# Designing a minibinder against a plasmid stabilization protein

How do you bind a surface where leucines sit among acidic and basic side chains? Covering hydrocarbon is generally favorable, but taking water away from a charge is costly unless a partner replaces it. That is the problem posed by our target, a plasmid stabilization system protein from Pasteurellaceae.

Here is the target sequence: MLKAFVISEQAKKDLSNIFDSVSDYTGSVTSAAKLREAFFDKFELIRLLPKTGKQRNDDTRETFCRHYRVVYREFDDRVEILTVIHSRRKYPQ

We start from this helical minibinder of 91 residues: SSPEMIAEIKTLIAQAKALLEKIGKKDPAIYTKNELEVIAVARRVYVKLVQIINDYLSETPPEDIDEEDLDNFIESLKELKALLQKLAAKN

Predicted structure:
């Protein structure tokens, strides 16, 4: 069965902050919309290929979208997007 | 380098296309319902990924190309290719 993706409450907050920052910085809704589309395409790839992201030491995996690190966990019926952070930030283990 | 990474991207696109064509020639009865759904999604992901890559390369001046973006495209294409290789190998 092809898994769905679910965006956690933390990841929703992370994405909202990212989109607001891009919109404010560029003054362009087009730039924020392109970034939203890029994240959606990455989430589609993750649910298609959940085991190909780089494995971490806490049963999570990570991959990248533009300059952002996407951390997710695979479940039997879904892939859950746990957090999204800028690539230069440390991700707590 | 950016020219070498772009060449690798083009090679991976062609390889993934060939694998999708090989899958399409197989008797669909060899695949489970779940595998058929995966094949359908993989085709859509391929088309969208190729569109994004082509748009990026056409819209981004060479001096503005970010090798991290190219590396992310390569990673995504390698992941897709690996999935398609498994599906194409099924008998």

Every structure and every effect on binding here is computed, and none is measured. Each step mutates the running best, initially the starting design, and is compared with it. Mutated residues always belong to the binder.

Step 1. We begin with V41F and D69W. V41, on helix 2, rests against target L2 and L48, while D69, on helix 3, has no lasting contact. Computed binding goes down, and we keep the starting design. The variant cannot be placed reliably on the target. Phenylalanine may crowd the leucines, though the tryptophan could also be responsible.

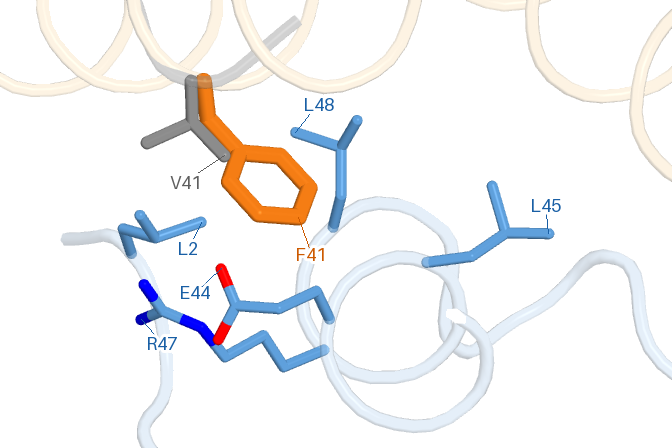
V41F is overlaid on the earlier pose near target L2 and L48, with the old side chain gray, the new one orange and target residues blue. The close-ups each come from a single predicted structure, whose polar contacts are dashed; the discussion ignores those that don't recur across predictions.

Step 2. Next come V38W and E59S, both on helix 2. V38 grazes target L2 and L48, and E59 forms a salt bridge with target K34. This variant scores below the starting design. Its binding geometry is uncertain, so either the added bulk or the removed charge could be the cause.

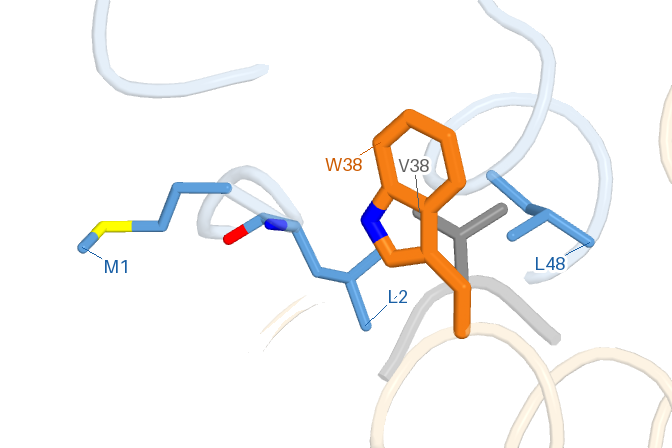
V38W is shown with target M1, L2 and L48.

Step 3. L80W enlarges a helix 3 residue that lightly touches target L48 and L49. The modelled interaction gets weaker. No dependable structure emerges, but a plausible reading is that tryptophan's broad double ring fits poorly here.

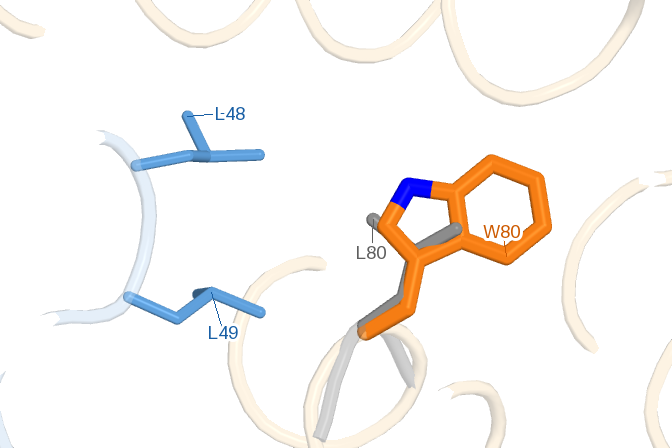
L80W is overlaid on the earlier pose beside target L48 and L49.

Step 4. Now consider S76E, on helix 3, where serine only just reaches target K42 and L45. Computed binding goes up sharply, and this becomes the running best. The glutamate forms a salt bridge with target K42 and lies against target L45 and T52. As the sole mutation it earns the credit, probably because its longer chain covers nonpolar surface while delivering a negative charge to the lysine.

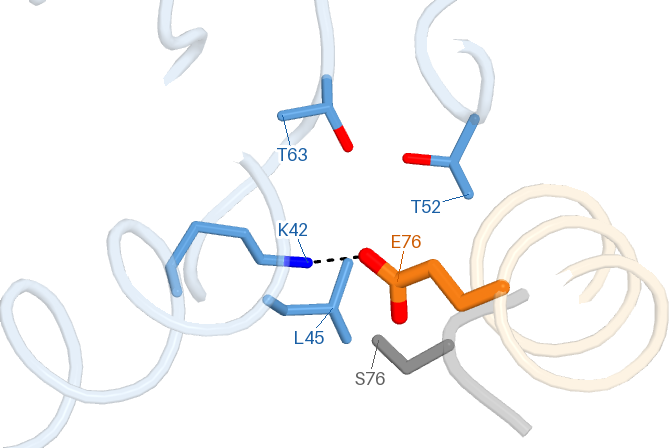
S76E is shown among target K42, L45, T52 and T63.

Step 5. Staying on helix 3, we try D69K and E79H. D69 has no regular partner, and E79 leans on target L49 and T52. The calculation favors the pair, so both carry forward. K69 meets target F64 and hydrogen-bonds to the backbone of target R66. H79 keeps the old contacts and adds target K51, while binder E76 gains a hydrogen bond to target T63. The wider footprint may explain the gain, but we cannot apportion it.

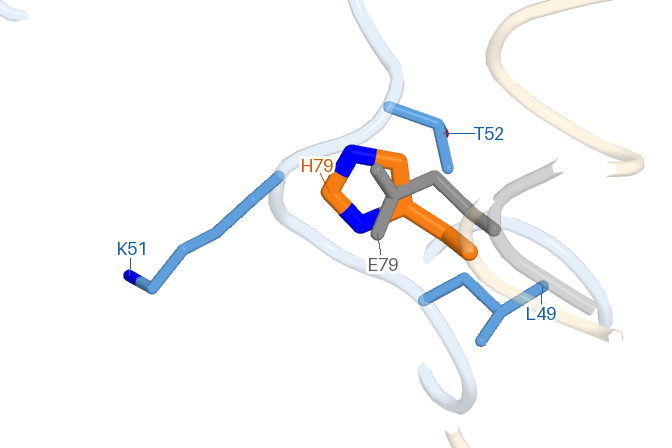
E79H is shown with target L49, K51 and T52.

Step 6. T11I on helix 1, R43K on helix 2 and N91Q at the chain's end all replace residues without sustained target contact. Computed binding is essentially unchanged, and the running best stays. The replacements do not engage the target either, which likely explains the indifference.

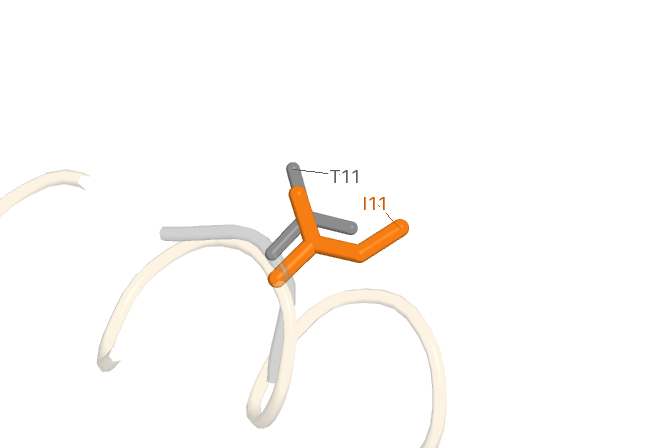
T11I is shown with no target residue near enough to draw.

Step 7. K48D reverses a charge on helix 2, where the lysine forms salt bridges with target E37 and D41. The result is expected to be a far weaker binder. We have no trustworthy model of this complex, but an aspartate here would presumably turn attraction to those acids into repulsion.

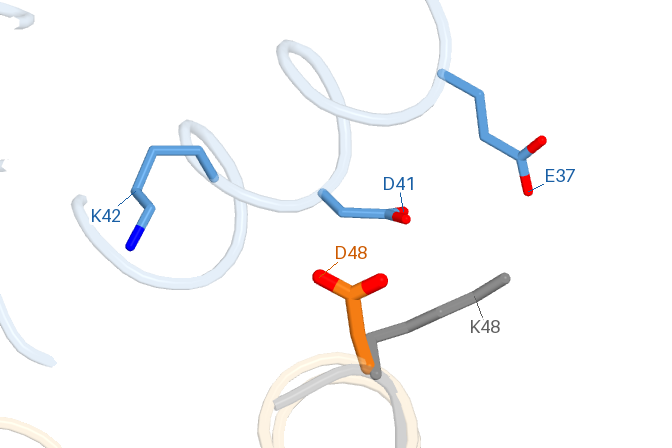
K48D is overlaid on the earlier pose near target E37, D41 and K42.

Step 8. Take E37W, R44F and E76L together. On helix 2, binder E37 touches target L2, and R44 brushes target F40 and D41. E76 bonds with target K42 and T63 and lies against target L45 and T52. The modelled interaction gets much weaker, with no clear placement for the binder. Leucine cannot make the polar bonds of E76, a likely cost, although the new aromatic rings may contribute.

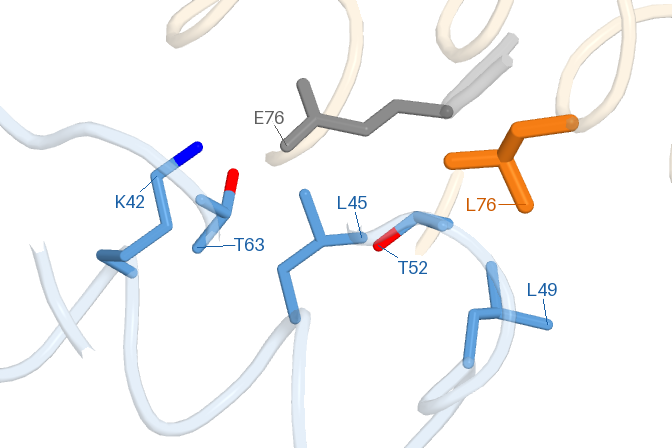
E76L is shown with target K42, L45, T52 and T63.

Step 9. Here we combine E35M, V45Y and H79Y. On helix 2, E35 has no steady partner, whereas V45 nestles against target E44, L45 and L48. H79 contacts target L49, K51 and T52. The calculation strongly disfavors this set and leaves its arrangement unresolved. Tyrosine may be too large for the valine's place, but that mutation is not tested alone.

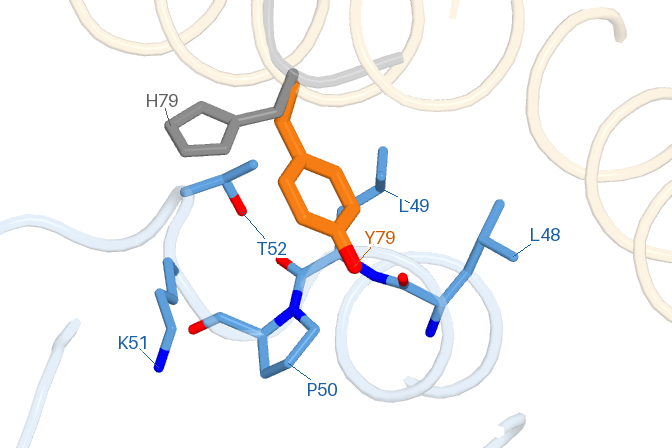
H79Y is overlaid on the earlier pose near target L49, K51 and T52.

Step 10. The next pair is R44L and N72M. R44 skims target F40 and D41, and N72, on helix 3, hydrogen-bonds to target T63 and sits against target F64. Computed binding drops steeply. Without a reliable structure, we can only suspect the loss of asparagine's hydrogen-bonding amide, with R44L possibly adding to the cost.

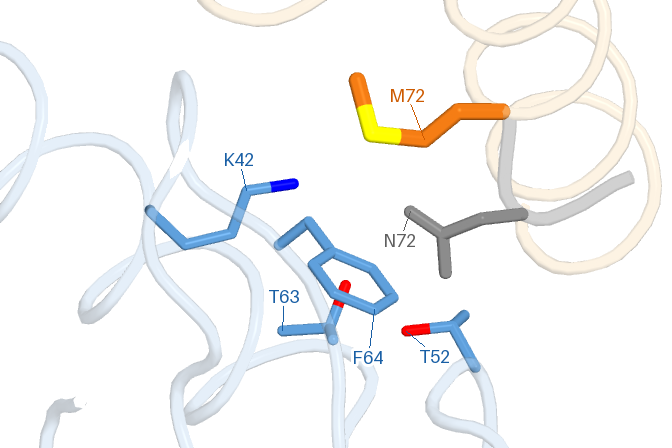
N72M is shown beside target T63 and F64.

Step 11. We turn to I52S, E75S and H79Y. I52, on helix 2, has no persistent contact in the running best. On helix 3, E75 grazes target T52, and H79 touches target L49, K51 and T52. The variant scores above the running best and replaces it. S75 hydrogen-bonds to the backbone of target T52, Y79 keeps the histidine's partners, and S52 remains unengaged. The new bond or the larger ring may help. Evidently Y79 can be accommodated, which shifts suspicion in step 9 toward the other mutations.

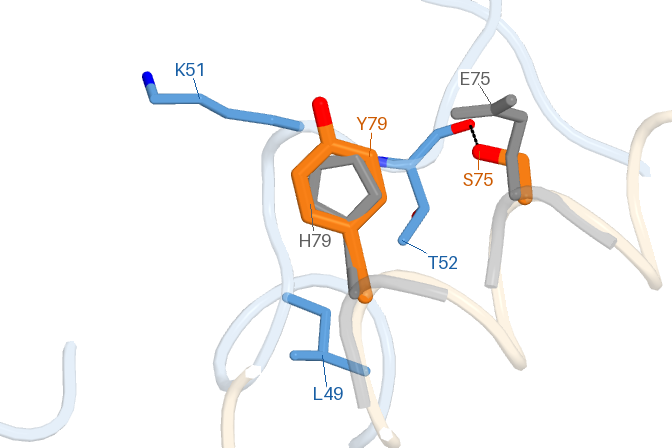
H79Y and E75S are shown with target L49, K51 and T52.

Step 12. R44H replaces an arginine that now sits near another positive charge, target R47. The two designs score about level, so we keep arginine. Histidine makes a hydrogen bond to target D41, yet this appealing change in contacts brings no clear predicted benefit.

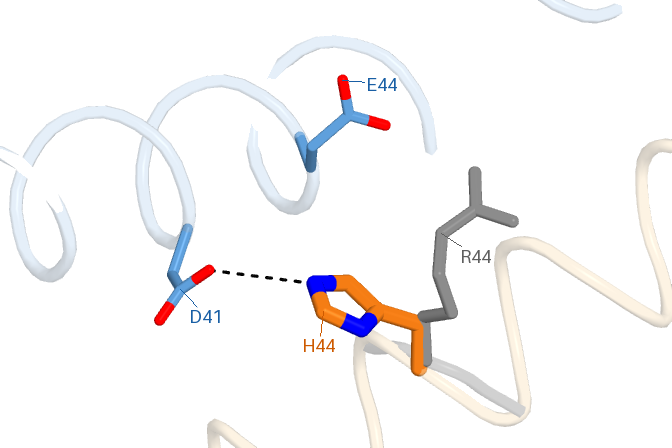
R44H is shown with target D41 and E44.

Step 13. Now we apply A42I, E68R and L80K. A42, on helix 2, just reaches target L48, and L80 rests on target L49. E68, on helix 3, pairs with target R69, touches target F64 and lies near the like charge of target E62. The modelled interaction weakens greatly, and no convincing complex results. Arginine may repel target R69, and lysine may be costly to bury against leucine, but none of the mutations is isolated.

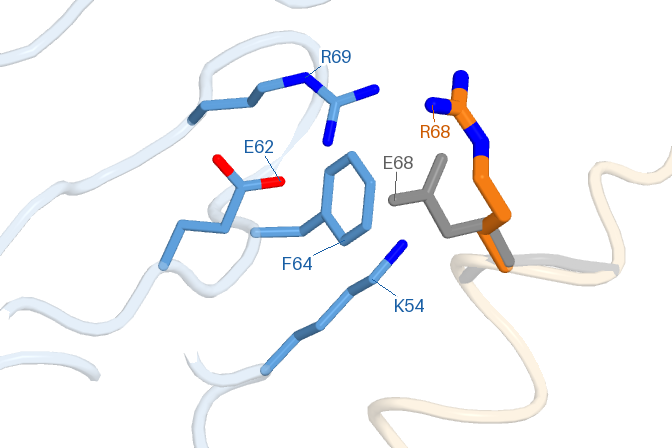
E68R is overlaid on the earlier pose near target E62, F64 and R69.

Step 14. Consider V45S, K48H and L83F. V45 contacts target E44, L45 and L48, while K48 bridges to target E37 and touches target D41. L83, on helix 3, covers target L48 and L49. This design scores far below the running best. S45 retains only target L45, and F83 only target L49. H48 touches target A38 and hydrogen-bonds to target D41, but the salt bridge is gone. Binder V41 gains target E44, while binder E37 and L49 lose target L2 and L45, respectively. Thinner leucine coverage and the missing charge pair probably both matter.

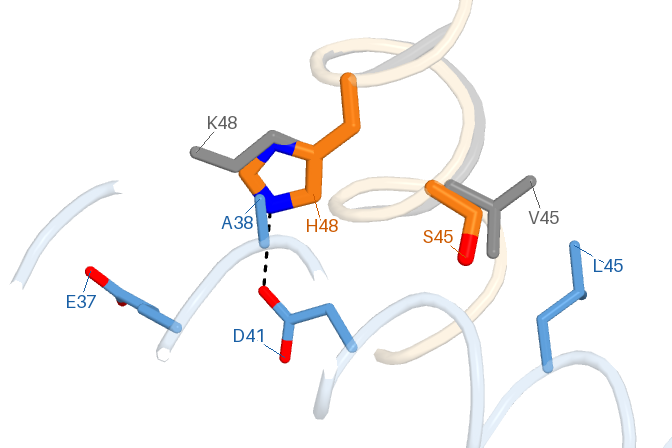
K48H and V45S are shown near target E37, A38, D41 and L45, with the old binder overlaid on the new pose.

Step 15. R44Y, N72Y and S75T come next. R44 neighbors target R47, N72 engages target T63 and F64, and S75 bonds to the backbone of target T52. Computed binding falls a long way, and the binder's position is uncertain. As in step 10, a larger residue replaces N72, which may disrupt a close polar fit, though both steps also change R44.

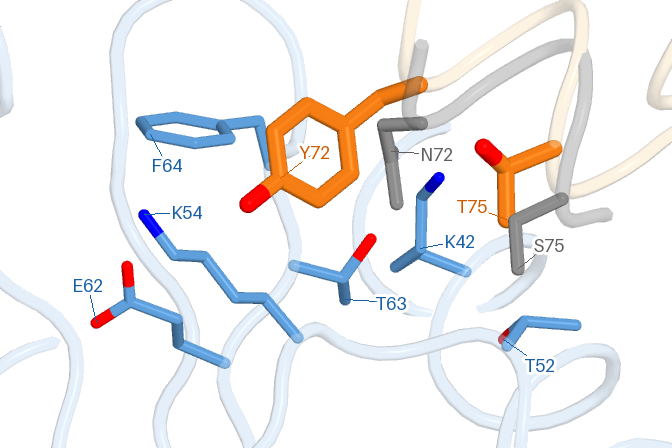
N72Y and S75T are shown with target T52, T63 and F64.

Step 16. L80Y puts an aromatic ring where leucine meets target L49. The modelled interaction holds about steady, and leucine stays. Tyrosine contacts both target L48 and L49, so this position can accept a ring. The contrast with tryptophan in step 3 may reflect ring shape or the mutations adopted since.

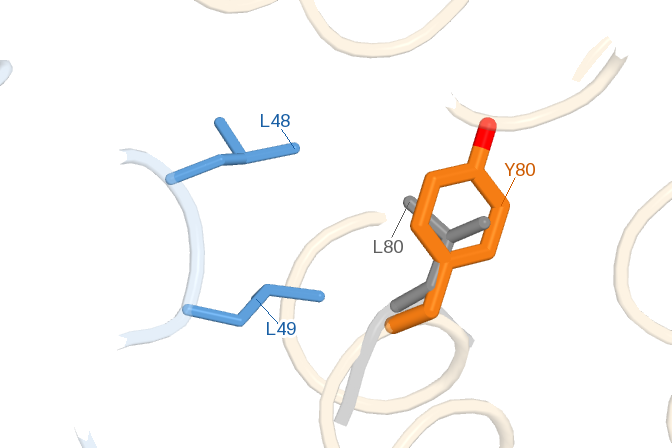
L80Y is shown against target L48 and L49.

Step 17. We try A42R, L49M and N72S. On helix 2, A42 brushes target L48 and binder L49 lies against target L45, while N72 meets target T63 and F64. We get what is expected to be a much weaker binder, without a dependable geometry. Arginine may be too bulky and polar beside the leucine, or serine too short to replace asparagine, and methionine's share is unknown.

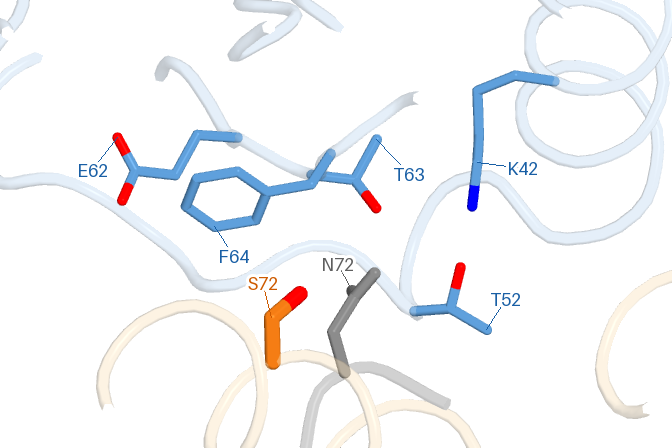
N72S is shown near target T63 and F64.

Step 18. The mutations here are V38I, N72Q and E76N. V38 skims target L2 and L48, N72 contacts target T63 and F64, and E76 engages target K42, L45, T52 and T63. The calculation disfavors the combination. I38 behaves like valine, but Q72 only grazes target T52 and T63, and N76 keeps just target L45. Binder E68 loses its bridge to target R69, and binder K69 lets go of target F64 and R66. This suggests that the helix 3 contacts depend on one another.

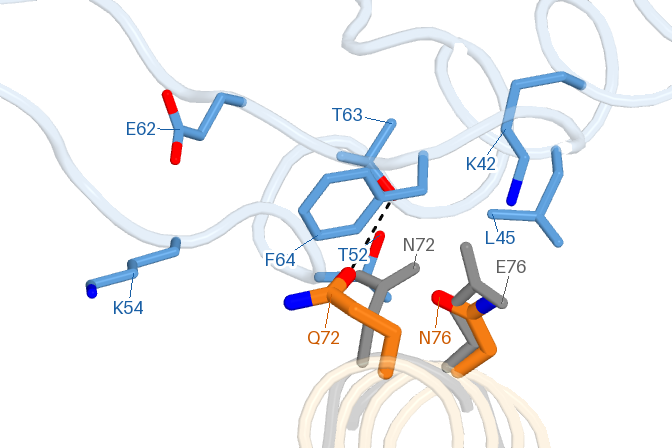
E76N and N72Q are shown with target K42, L45, T52, T63 and F64.

Step 19. E68K reverses a charge and E76D shortens an acid. E68 pairs with target R69 and touches target F64, while E76 bonds to target K42 and T63. Computed binding goes down. K68 has no stable contact, and binder K69 loses target F64. D76 keeps the salt bridge and hydrogen-bonds to target T52 instead of T63, while S75 and Y79 gain hydrogen bonds to target T52 and the target K51 backbone, respectively. The losses at binder positions 68 and 69 plausibly outweigh these additions.

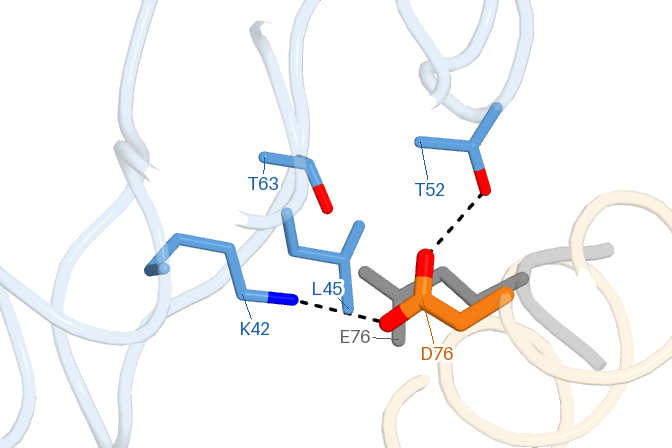
E76D is shown among target K42, L45, T52 and T63.

The best design overall is the one from step 11. It differs from the start by I52S, D69K, E75S, S76E and E79Y, and is predicted to bind far more strongly, through a confidently modelled interface.

Here is its sequence: SSPEMIAEIKTLIAQAKALLEKIGKKDPAIYTKNELEVIAVARRVYVKLVQSINDYLSETPPEDIDEEKLDNFISELKYLKALLQKLAAKN

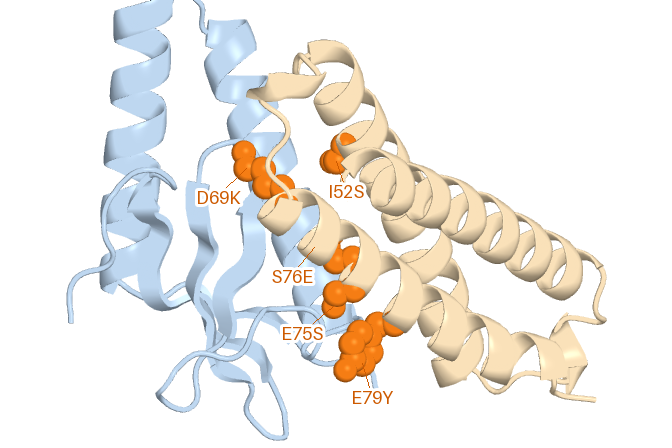
The final complex has the target in pale blue, the binder in pale orange, and side chains that differ from the start as orange spheres.

So what does this target want? The predictions favor a hydrophobic core in which binder V41, V45, L49, L80 and L83 cover the target's leucines, with Y79 alongside. Around it they favor complementary charges. The clearest cases are glutamate at 76 facing target K42 and lysine at 48 facing target E37 and D41, with less direct support for glutamate at 68 facing target R69. The favored design also places hydrogen-bonding side chains along helix 3: lysine at 69, asparagine at 72 and serine at 75.

The calculations argue against an acid at 48 and tryptophan at 80. More tentatively, because those mutations come in groups, they discourage bulky residues at 41, 42 and 45, positive charge at 68 or 80, replacing N72, and removing the charge at 76.